The target was an isochorismatase-like domain-containing protein. The site combined its N-terminus with a neighbouring surface of helices and loops, where charged side chains lay beside hydrophobic ones and exposed backbone.

Target sequence: MTKKEALLIIDIQNDYFPAGAYPLTNPETAAKNAKLLIEKFRSDGKNIIHIQHISTQVDAGFLLPGTEGANIHEEVAPIPSEKIIIKHSPNSFHETDLLDHLEKEQITDLVVCGMMTQICVDSSVRAAKDYAFNVTLISDACATLDLEFQGQKISAEHVQLSFISALQFFYADVTTTNQFLRQSI

The starting design was a helical minibinder of 94 residues: GASAAVAVYREIIRELRADPNLTPAHRRALEEVAAFVEEVIRRYAASSSDTELLRIAAEALREEMARLGKSDDDRIKKRFLLQFLNGVEDELSR

Folding the sequences together gives this model.
């Protein structure tokens, strides 16, 4: 069966890095792996879509309009031929032109990476599956951070494992960057 | 002579139906799209060469996608229509 793939890079933005307002655990590893995916898709002439989150709540403290923190990180810098879609909520499809763009480009398959695993990635993967896209989630090109619930700390590693295993149950095929690149030859 | 279009259709529908992770809404949309494609093949197969039937199918798929709106059900159908359109267009390009 013929695939028409697009790479969807969710919110790899400066505030998630050490100098930013909302640093994650090892965001550099996810960005390096996203760069490898970008290089492959560029080499293959395939669609690449960058999602940039801009917060509309002034008290959010990160990803604020006009700040360096809201800029897409240089490791995954878009080039002019690549689509940039701005969103204001976790789900990349919500009130954006993403679905219309994917339909215009005849995309049937999404390869997904980005930040944060438990929120924007999670919500976007679920929405994509609901629209009947075939979704491949690149686990080591996603990043998150320690969470807390009712005074209990949940390590970033356990957040990652929990959300990715939940998505793998129904919504996405999960693979690593290197496994994906070996299969795509 | 419709063997090329039938072969493309049969390969794609078999793979789509085999997906264990389809919702009832997905399965409903898939079967409606499958019925649409089967009708196009049935209507034109006896009177078309393999290449002409593929062209008719591609045009019919494009027209159906253009007719559909922006409801969730219509967007799901568009995803399945694209699977068939991409397969037909790939066969035409060979």
């Amino acid at each position: 069966m013929t695939k028409k793939e697009a790479l969807l890079i969710i919110d790899i933005q400066n505030d998630y890095f050490p100098a930013g307002a909302y640093p994650l655990t090892n965001p550099e590893t996810a960005a390096k792996n996203a760069k490898l995916l970008i290089e492959k898709f560029r080499s293959d002439g395939k669609n690449i879509i960058h999602i940039q989150h801009i917060s509309t709540q002034v008290d959010a403290g990160f990803l604020l309009p006009g700040t360096e923190g809201a800029n897409i990180h240089e490791e995954v810098a878009p080039i002019p031929s690549e689509k940039i879609i701005i969103k204001h909520s976790p789900n990349s499809f919500h009130e954006t032109d993403l679905l219309d763009h994917l339909e215009k480009e005849q995309i049937t398959d999404l390869v997904v990476c980005g930040m944060m695993t438990q929120i924007c990635v999670d919500s976007s993967v679920r929405a994509a599956k609901d629209y009947a896209f075939n979704v491949t989630l690149i686990s080591d090109a996603c990043a998150t951070l320690d969470l807390e619930f009712q005074g209990q700390k949940i390590s970033a590693e356990h957040v990652q494992l929990s959300f990715i295993s939940a998505l793998q149950f129904f919504y996405a095929d999960v693979t690593t960057t290197n496994q994906f690149l070996r299969q795509s030859i | 002579g419709a063997s090329a279009a039938v072969a493309v259709y049969r390969e794609i529908i078999r793979e789509l139906r085999a997906d264990p992770n389809l919702t009832p809404a997905h399965r409903r949309a898939l079967e409606e799209v499958a019925a649409f494609v089967e009708e196009v093949i049935r209507r034109y197969a006896a009177s078309s060469s393999d290449t002409e039937l593929l062209r008719i199918a591609a045009e019919a798929l494009r027209e159906e996608m253009a007719r559909l709106g922006k409801s969730d059900d219509d967007r799901i159908k568009k995803r399945f229509l694209l699977q068939f359109l991409n397969g037909v267009e790939d066969e035409l390009s060979r």

All structures and outcomes described here came from computed models of the complex, and none was measured.

The binder's fourth helix made most of the starting contacts, running from the target's acidic Asp100 and Glu103, past Tyr131 to Phe133, to Met1 and Thr2. Helix 1 also met target Met1, while the following loop and the start of helix 2 reached target Lys129, Asp130 and Phe170. Each variant carried replacements in the binder and was compared with the parent sequence, meaning the best design up to that point.

## Variant 1: Ile76Leu

Ile76Leu, in helix 4, was predicted to destabilize the complex severely. Both isoleucine and leucine rested against target Tyr131, so the contacts did not explain the loss. The two differ only in where they branch, which suggested a position sensitive to side-chain shape.

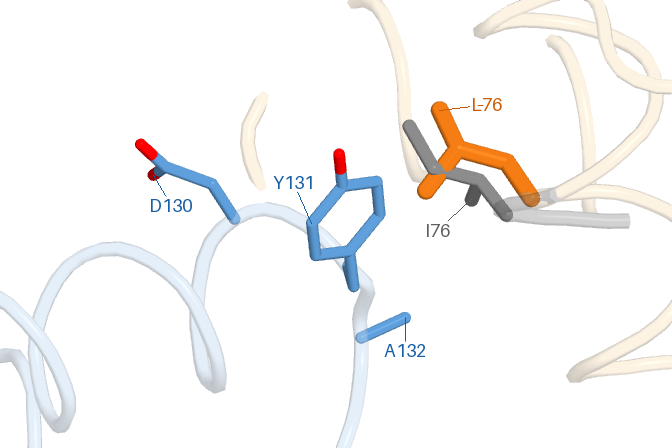
Ile76Leu is shown with the old side chain in gray, the new one in orange, and target Asp130, Tyr131 and Ala132 in blue. Only one of the repeated predictions is pictured each time, with dashes for its possible hydrogen bonds; the discussion ignores those that don't recur across predictions.

## Variant 2: Gln83Met and Glu89Gly

With Gln83Met and Glu89Gly in helix 4, the variant ranked far lower than the parent sequence. Gln83 had lain against target Met1 and Thr108, and Glu89 had only grazed target Gln106. The variant could not be placed reliably on the target. Losing a polar group at 83 or loosening the helix with glycine could each have contributed.

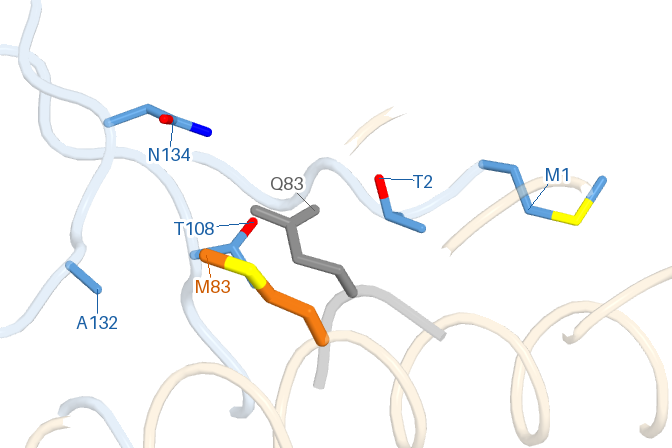
Gln83Met is shown with target Met1, Thr2 and Thr108.

## Variant 3: Arg79Tyr

Arg79Tyr was expected to reduce affinity sharply. From helix 4, the arginine had formed a salt bridge with target Glu103, hydrogen-bonded to the backbone of Tyr131 and lain across Ala132 and Phe133. No dependable binding mode emerged with tyrosine, perhaps because a broad, rigid ring could not fit where the flexible chain had run.

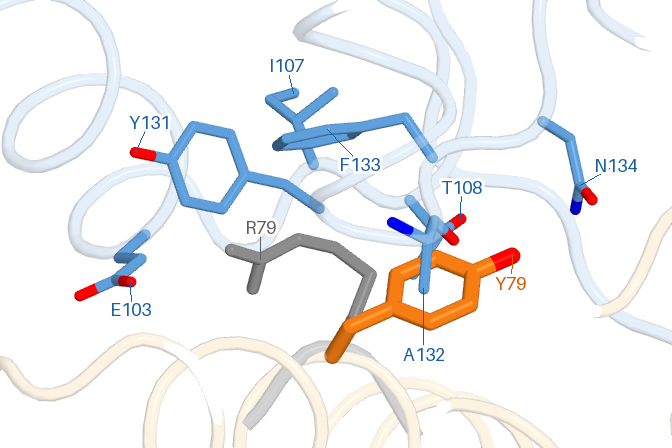
Arg79Tyr is laid onto the parent's pose, near target Glu103, Tyr131, Ala132 and Phe133.

## Variant 4: Leu16Ala and Phe80Ile

Combining Leu16Ala in helix 1 with Phe80Ile in helix 4 gave what was expected to be a weaker binder. Alanine scarcely reached target Met1, against which leucine had packed, and isoleucine lost the phenylalanine's contact with target Ala132. Binder Asn21 also lost its hydrogen bond to the target backbone at Phe170, as did binder His26 at Lys129 and Asp130. The smaller side chains may have altered how this side of the binder was seated, though their effects could not be separated.

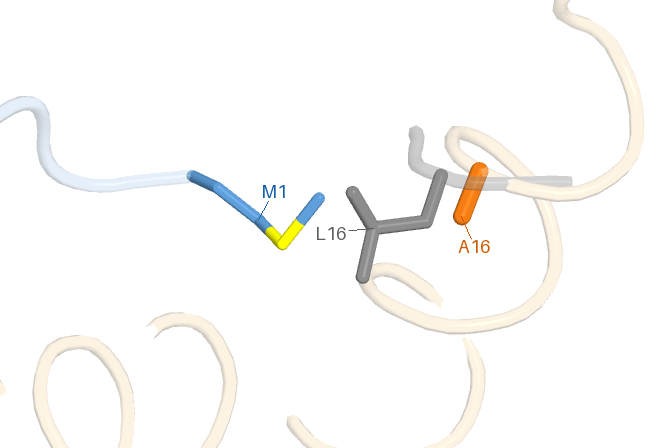
Leu16Ala is shown beside target Met1.

## Variant 5: Glu15Ala

Glu15Ala, in helix 1, left the ranking essentially unchanged and was not kept. Alanine still touched target Met1 but gave up the glutamate's hydrogen bond to its backbone. That bond was probably worth little, as is common at an exposed chain end where water competes.

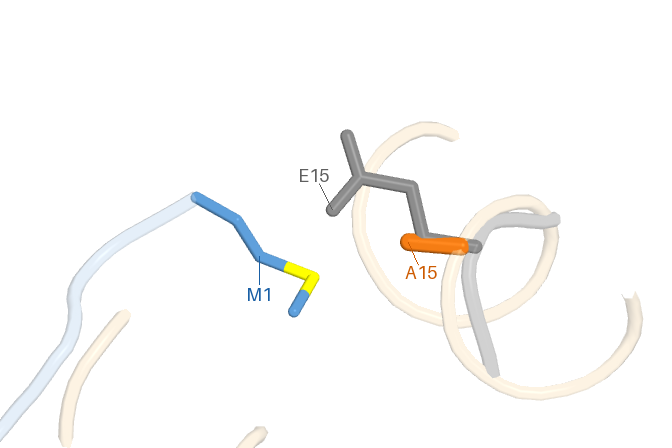
Glu15Ala is shown next to target Met1.

## Variant 6: Gly87Met and Glu89Asp

Together, Gly87Met and Glu89Asp in helix 4 were predicted neither to stabilize nor to destabilize the complex. Methionine packed against target Met1 and Thr2, where glycine had only brushed Thr2, and aspartate lost the glutamate's marginal contact with target Gln106. Either the added packing brought little or the two effects cancelled. The starting design remained the parent sequence.

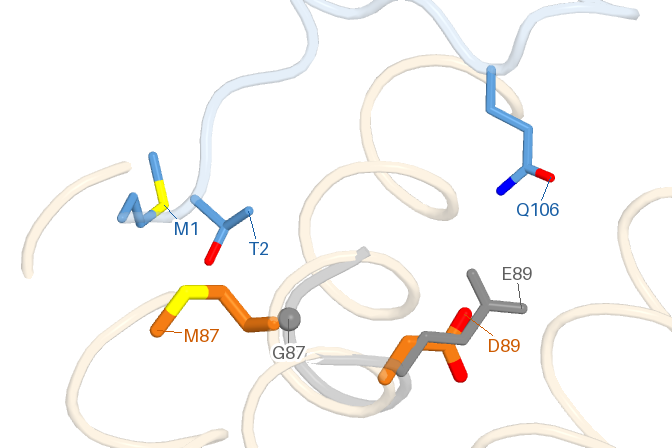
Gly87Met and Glu89Asp are shown with target Met1, Thr2 and Gln106.

## Variant 7: Asp50Glu and Gln83Arg

The variant carrying Asp50Glu in helix 3 and Gln83Arg in helix 4 was predicted to bind more tightly. Arg83 kept the glutamine's contact with target Thr108 and exchanged packing against Met1 for a hydrogen bond to Thr2. Meanwhile, binder Ile12 lost contact with target Met1, and binder Asp90 lost its bond to target Thr2.

Position 50 had no lasting contact with the target in either form, making the arginine the likelier cause, although no variant isolated it. Both replacements entered the parent sequence.

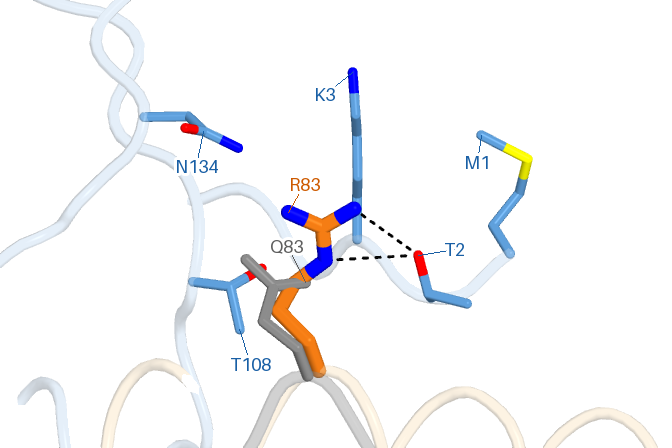
Gln83Arg is shown among target Met1, Thr2, Lys3, Thr108 and Asn134.

## Variant 8: Asp90Glu

Asp90Glu, late in helix 4, was expected to leave affinity much as it was. Both acids hydrogen-bonded to the backbone of target Met1, and the longer glutamate also leaned against that residue. The extra contact with the terminus apparently added little, and aspartate was retained.

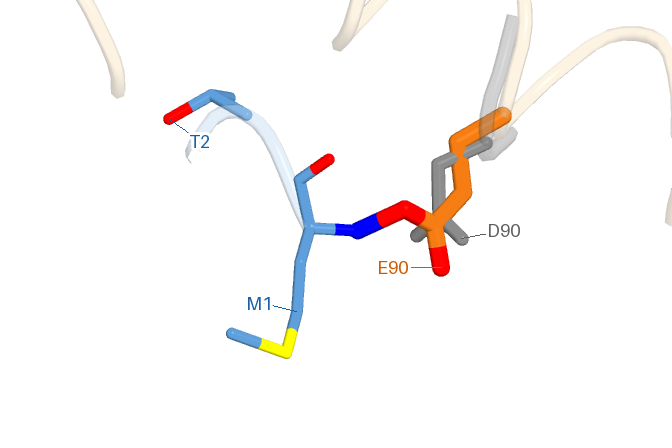
Asp90Glu is shown beside target Met1 and Thr2.

## Variant 9: Leu82Tyr

The helix 4 replacement Leu82Tyr ranked lower. Tyrosine preserved the leucine's contact with target Gln106 and added both packing against Glu103 and a hydrogen bond to its backbone, while binder Arg83 gained packing against target Thr2. These gains did not account for the result. One possibility was that the ring crowded Glu103 or shielded its charge from water at a cost.

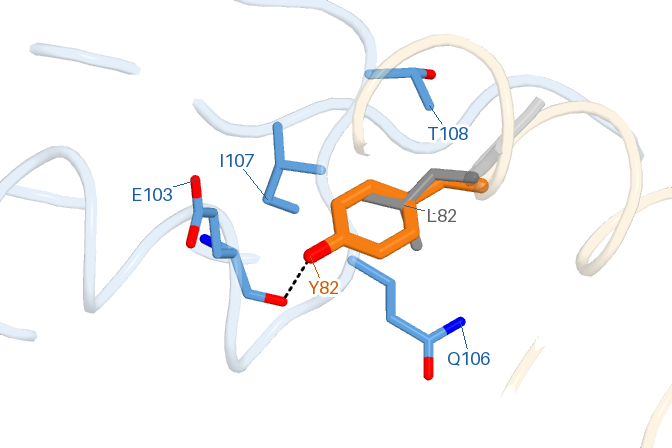
Leu82Tyr is shown with target Glu103, Gln106, Ile107 and Thr108.

## Variant 10: Arg79Met

With Arg79Met, the binder was predicted to bind about as tightly as before, and the parent sequence stood. Methionine gave up the salt bridge to target Glu103 and the bond to the Tyr131 backbone, but still covered Ala132 and Phe133 and also reached Thr108. Set beside the tyrosine result, this suggested that a long, flexible chain mattered more here than charge.

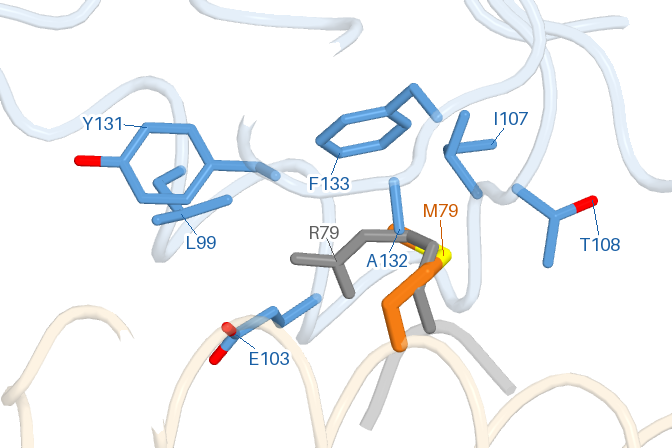
Arg79Met is shown near target Glu103, Thr108, Tyr131, Ala132 and Phe133.

## Variant 11: Ile76Thr and Arg79Ile

Pairing Ile76Thr with Arg79Ile was predicted to destabilize the complex. Where Ile76 had packed against target Tyr131, threonine only skimmed Asp130 to Ala132. Ile79 still met target Ala132 and Phe133 but lacked the arginine's polar bonds.

Binder Asn21 and His26 lost hydrogen bonds to target Lys129, and binder Arg75 lost its salt bridge to target Asp100. In return, Arg75 gained a bond to target Tyr131, and binder Lys78 packed against target Glu103. Poorer packing at 76 would fit that position's earlier sensitivity, but branching at 79 could also have been responsible.

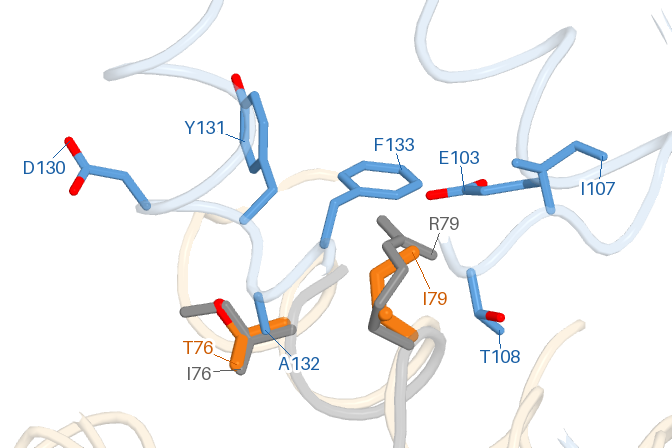
Ile76Thr and Arg79Ile are shown with target Glu103 and Asp130 to Phe133.

## Variant 12: Arg75Thr

The Arg75Thr variant was expected to be a much weaker binder. Threonine, early in helix 4, still touched target Leu99 and Tyr131, but the salt bridges to Asp100 and Glu103 were gone. Binder Arg79 also lost its bond to the backbone of target Tyr131. Since packing survived, the likely need was for a long, positive side chain able to engage both acids.

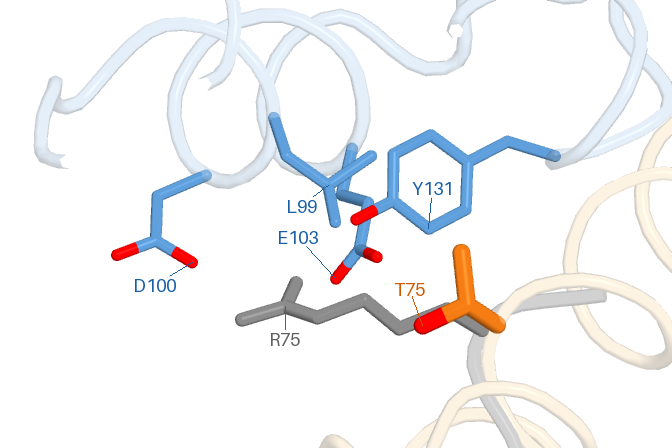
Arg75Thr is shown facing target Leu99, Asp100, Glu103 and Tyr131.

## Variant 13: Lys70Tyr and Ile76Leu

Lys70Tyr, in the loop before helix 4, was combined with Ile76Leu, and the variant ranked far lower. Lys70 had paired with target Asp100 and Ile76 had rested on target Tyr131, but the new sequence gave no trustworthy arrangement of the complex. Ile76Leu alone had already been very costly, so little could be concluded about position 70.

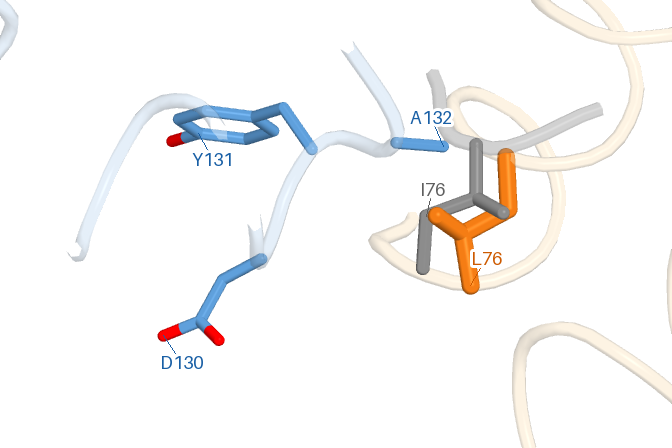
Ile76Leu is shown beside target Asp130, Tyr131 and Ala132.

## Variant 14: Gly87Gln

Gly87Gln was expected to enhance affinity and was carried into the parent sequence. Glycine had hardly reached target Thr2, whereas glutamine hydrogen-bonded to both its backbone and its side chain. Binder Arg83 gained a hydrogen bond to target Thr108 and a salt bridge with Asp109, and binder Ile12 returned to target Met1. Binder Asn21 lost its bond to the backbone of target Phe170, and binder Asn86 its packing against target Thr2.

Methionine should also have steadied the helix relative to glycine, yet it had brought no gain alongside Glu89Asp in the earlier parent. That pointed tentatively to the amide's hydrogen bonds and the new Arg83 contacts as the cause.

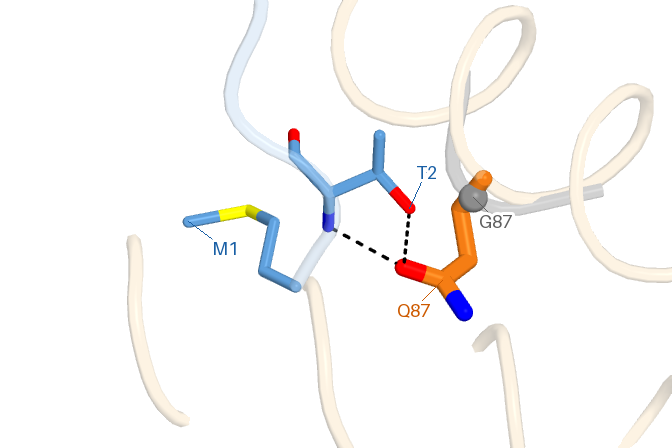
Gly87Gln is shown with target Met1 and Thr2.

## Variant 15: Lys78Tyr and Arg79Gln

Lys78Tyr with Arg79Gln, both in helix 4, ranked about level with the parent sequence and was not adopted. Both positions lost their salt bridges to target Glu103, although Tyr78 still lay against it. Gln79 stayed over target Ala132 and Phe133 and bonded to the backbone of Ile107 instead of Tyr131. Binder Leu82 gained contact with target Thr108, while binder Arg83 lost its polar links to target Thr108 and Asp109. The charges at 78 and 79 thus seemed dispensable, at least with new contacts to compensate.

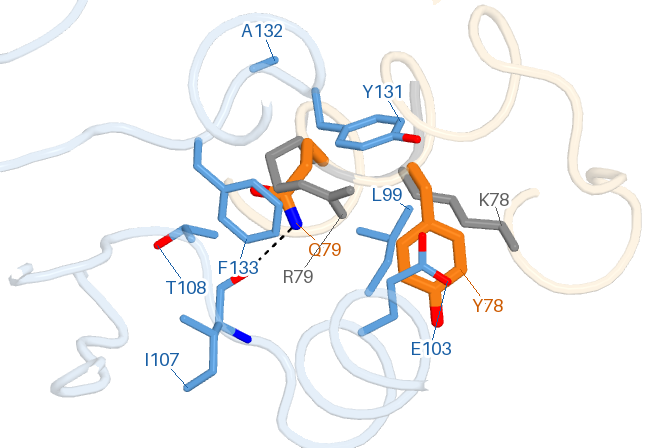
Lys78Tyr and Arg79Gln are shown near target Glu103, Ile107, Ala132 and Phe133.

## Variant 16: Arg75Ala and Leu82Arg

A binder with Arg75Ala and Leu82Arg was predicted to bind far more weakly, and its position on the target was uncertain. Alanine removed the side chain that had bridged target Asp100 and Glu103 and covered Leu99 and Tyr131, while arginine put a charge where leucine had met target Gln106. Given the threonine result, losing Arg75 may have been sufficient, though Leu82Arg was never tried alone.

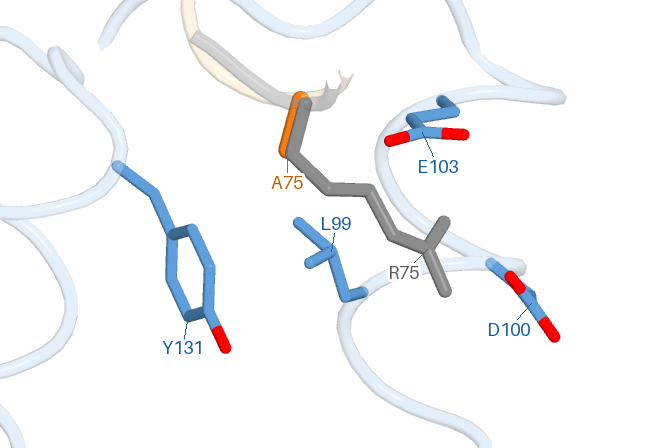
Arg75Ala is laid onto the parent's pose, with target Leu99, Asp100, Glu103 and Tyr131.

## Variant 17: Leu82Gly and Gln87Ile

Leu82Gly together with Gln87Ile was expected to reduce affinity greatly. Leu82 had packed against target Gln106 and Gln87 had hydrogen-bonded to target Thr2, and without them no reliable placement was found. Glycine may have weakened helix 4, and the isoleucine side chain cannot form hydrogen bonds, but the share of each remained unknown.

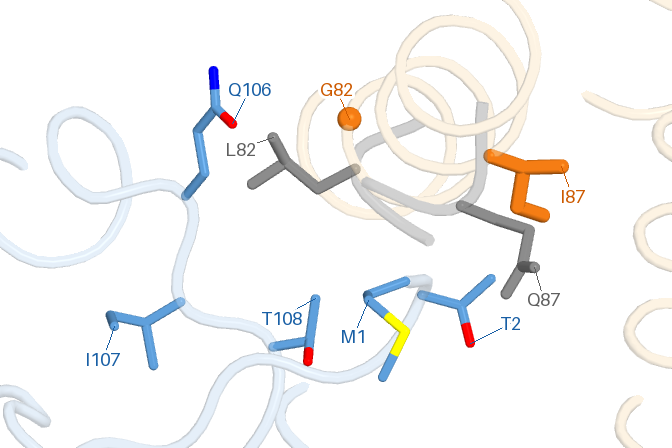
Leu82Gly and Gln87Ile are shown with target Met1, Thr2, Gln106 and Thr108.

## The resulting design

The best design carried Asp50Glu, Gln83Arg and Gly87Gln. It ranked far higher than the start, and its interface was predicted with confidence.

Final sequence: GASAAVAVYREIIRELRADPNLTPAHRRALEEVAAFVEEVIRRYAASSSETELLRIAAEALREEMARLGKSDDDRIKKRFLLRFLNQVEDELSR

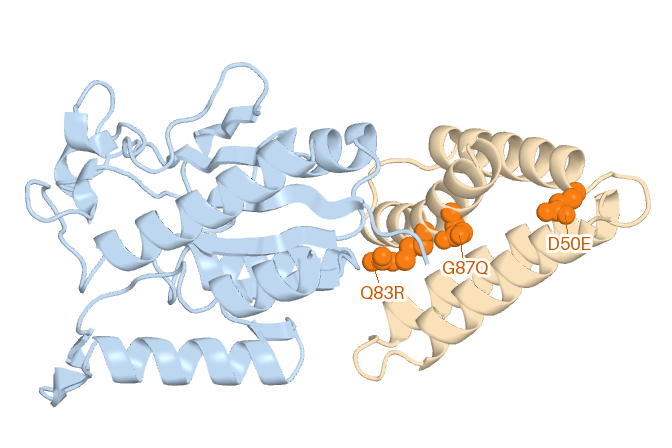
The whole final complex is shown with the target in pale blue, the binder in pale orange, and the Asp50Glu, Gln83Arg and Gly87Gln side chains as orange spheres.

The predictions favored a binder anchored through helix 4, with Arg75 spanning target Asp100 and Glu103 and Ile76 fitted against target Tyr131. Position 79 appeared to need a flexible chain over target Ala132 and Phe133, whether arginine, methionine or, alongside Tyr78, glutamine. Leucine was the best residue tried at 82. Farther along, the models favored long polar side chains, with Arg83 reaching target Thr108 and Asp109 and Gln87 bonding to target Thr2.

Extra packing against the target's N-terminus brought no clear predicted gain. The models argued against shortening binder Arg75, changing Ile76 even to leucine, placing tyrosine at 79 or 82, and shrinking Leu16 and Phe80 together. Glycine in helix 4 also looked best avoided, although it was only ever introduced alongside another replacement.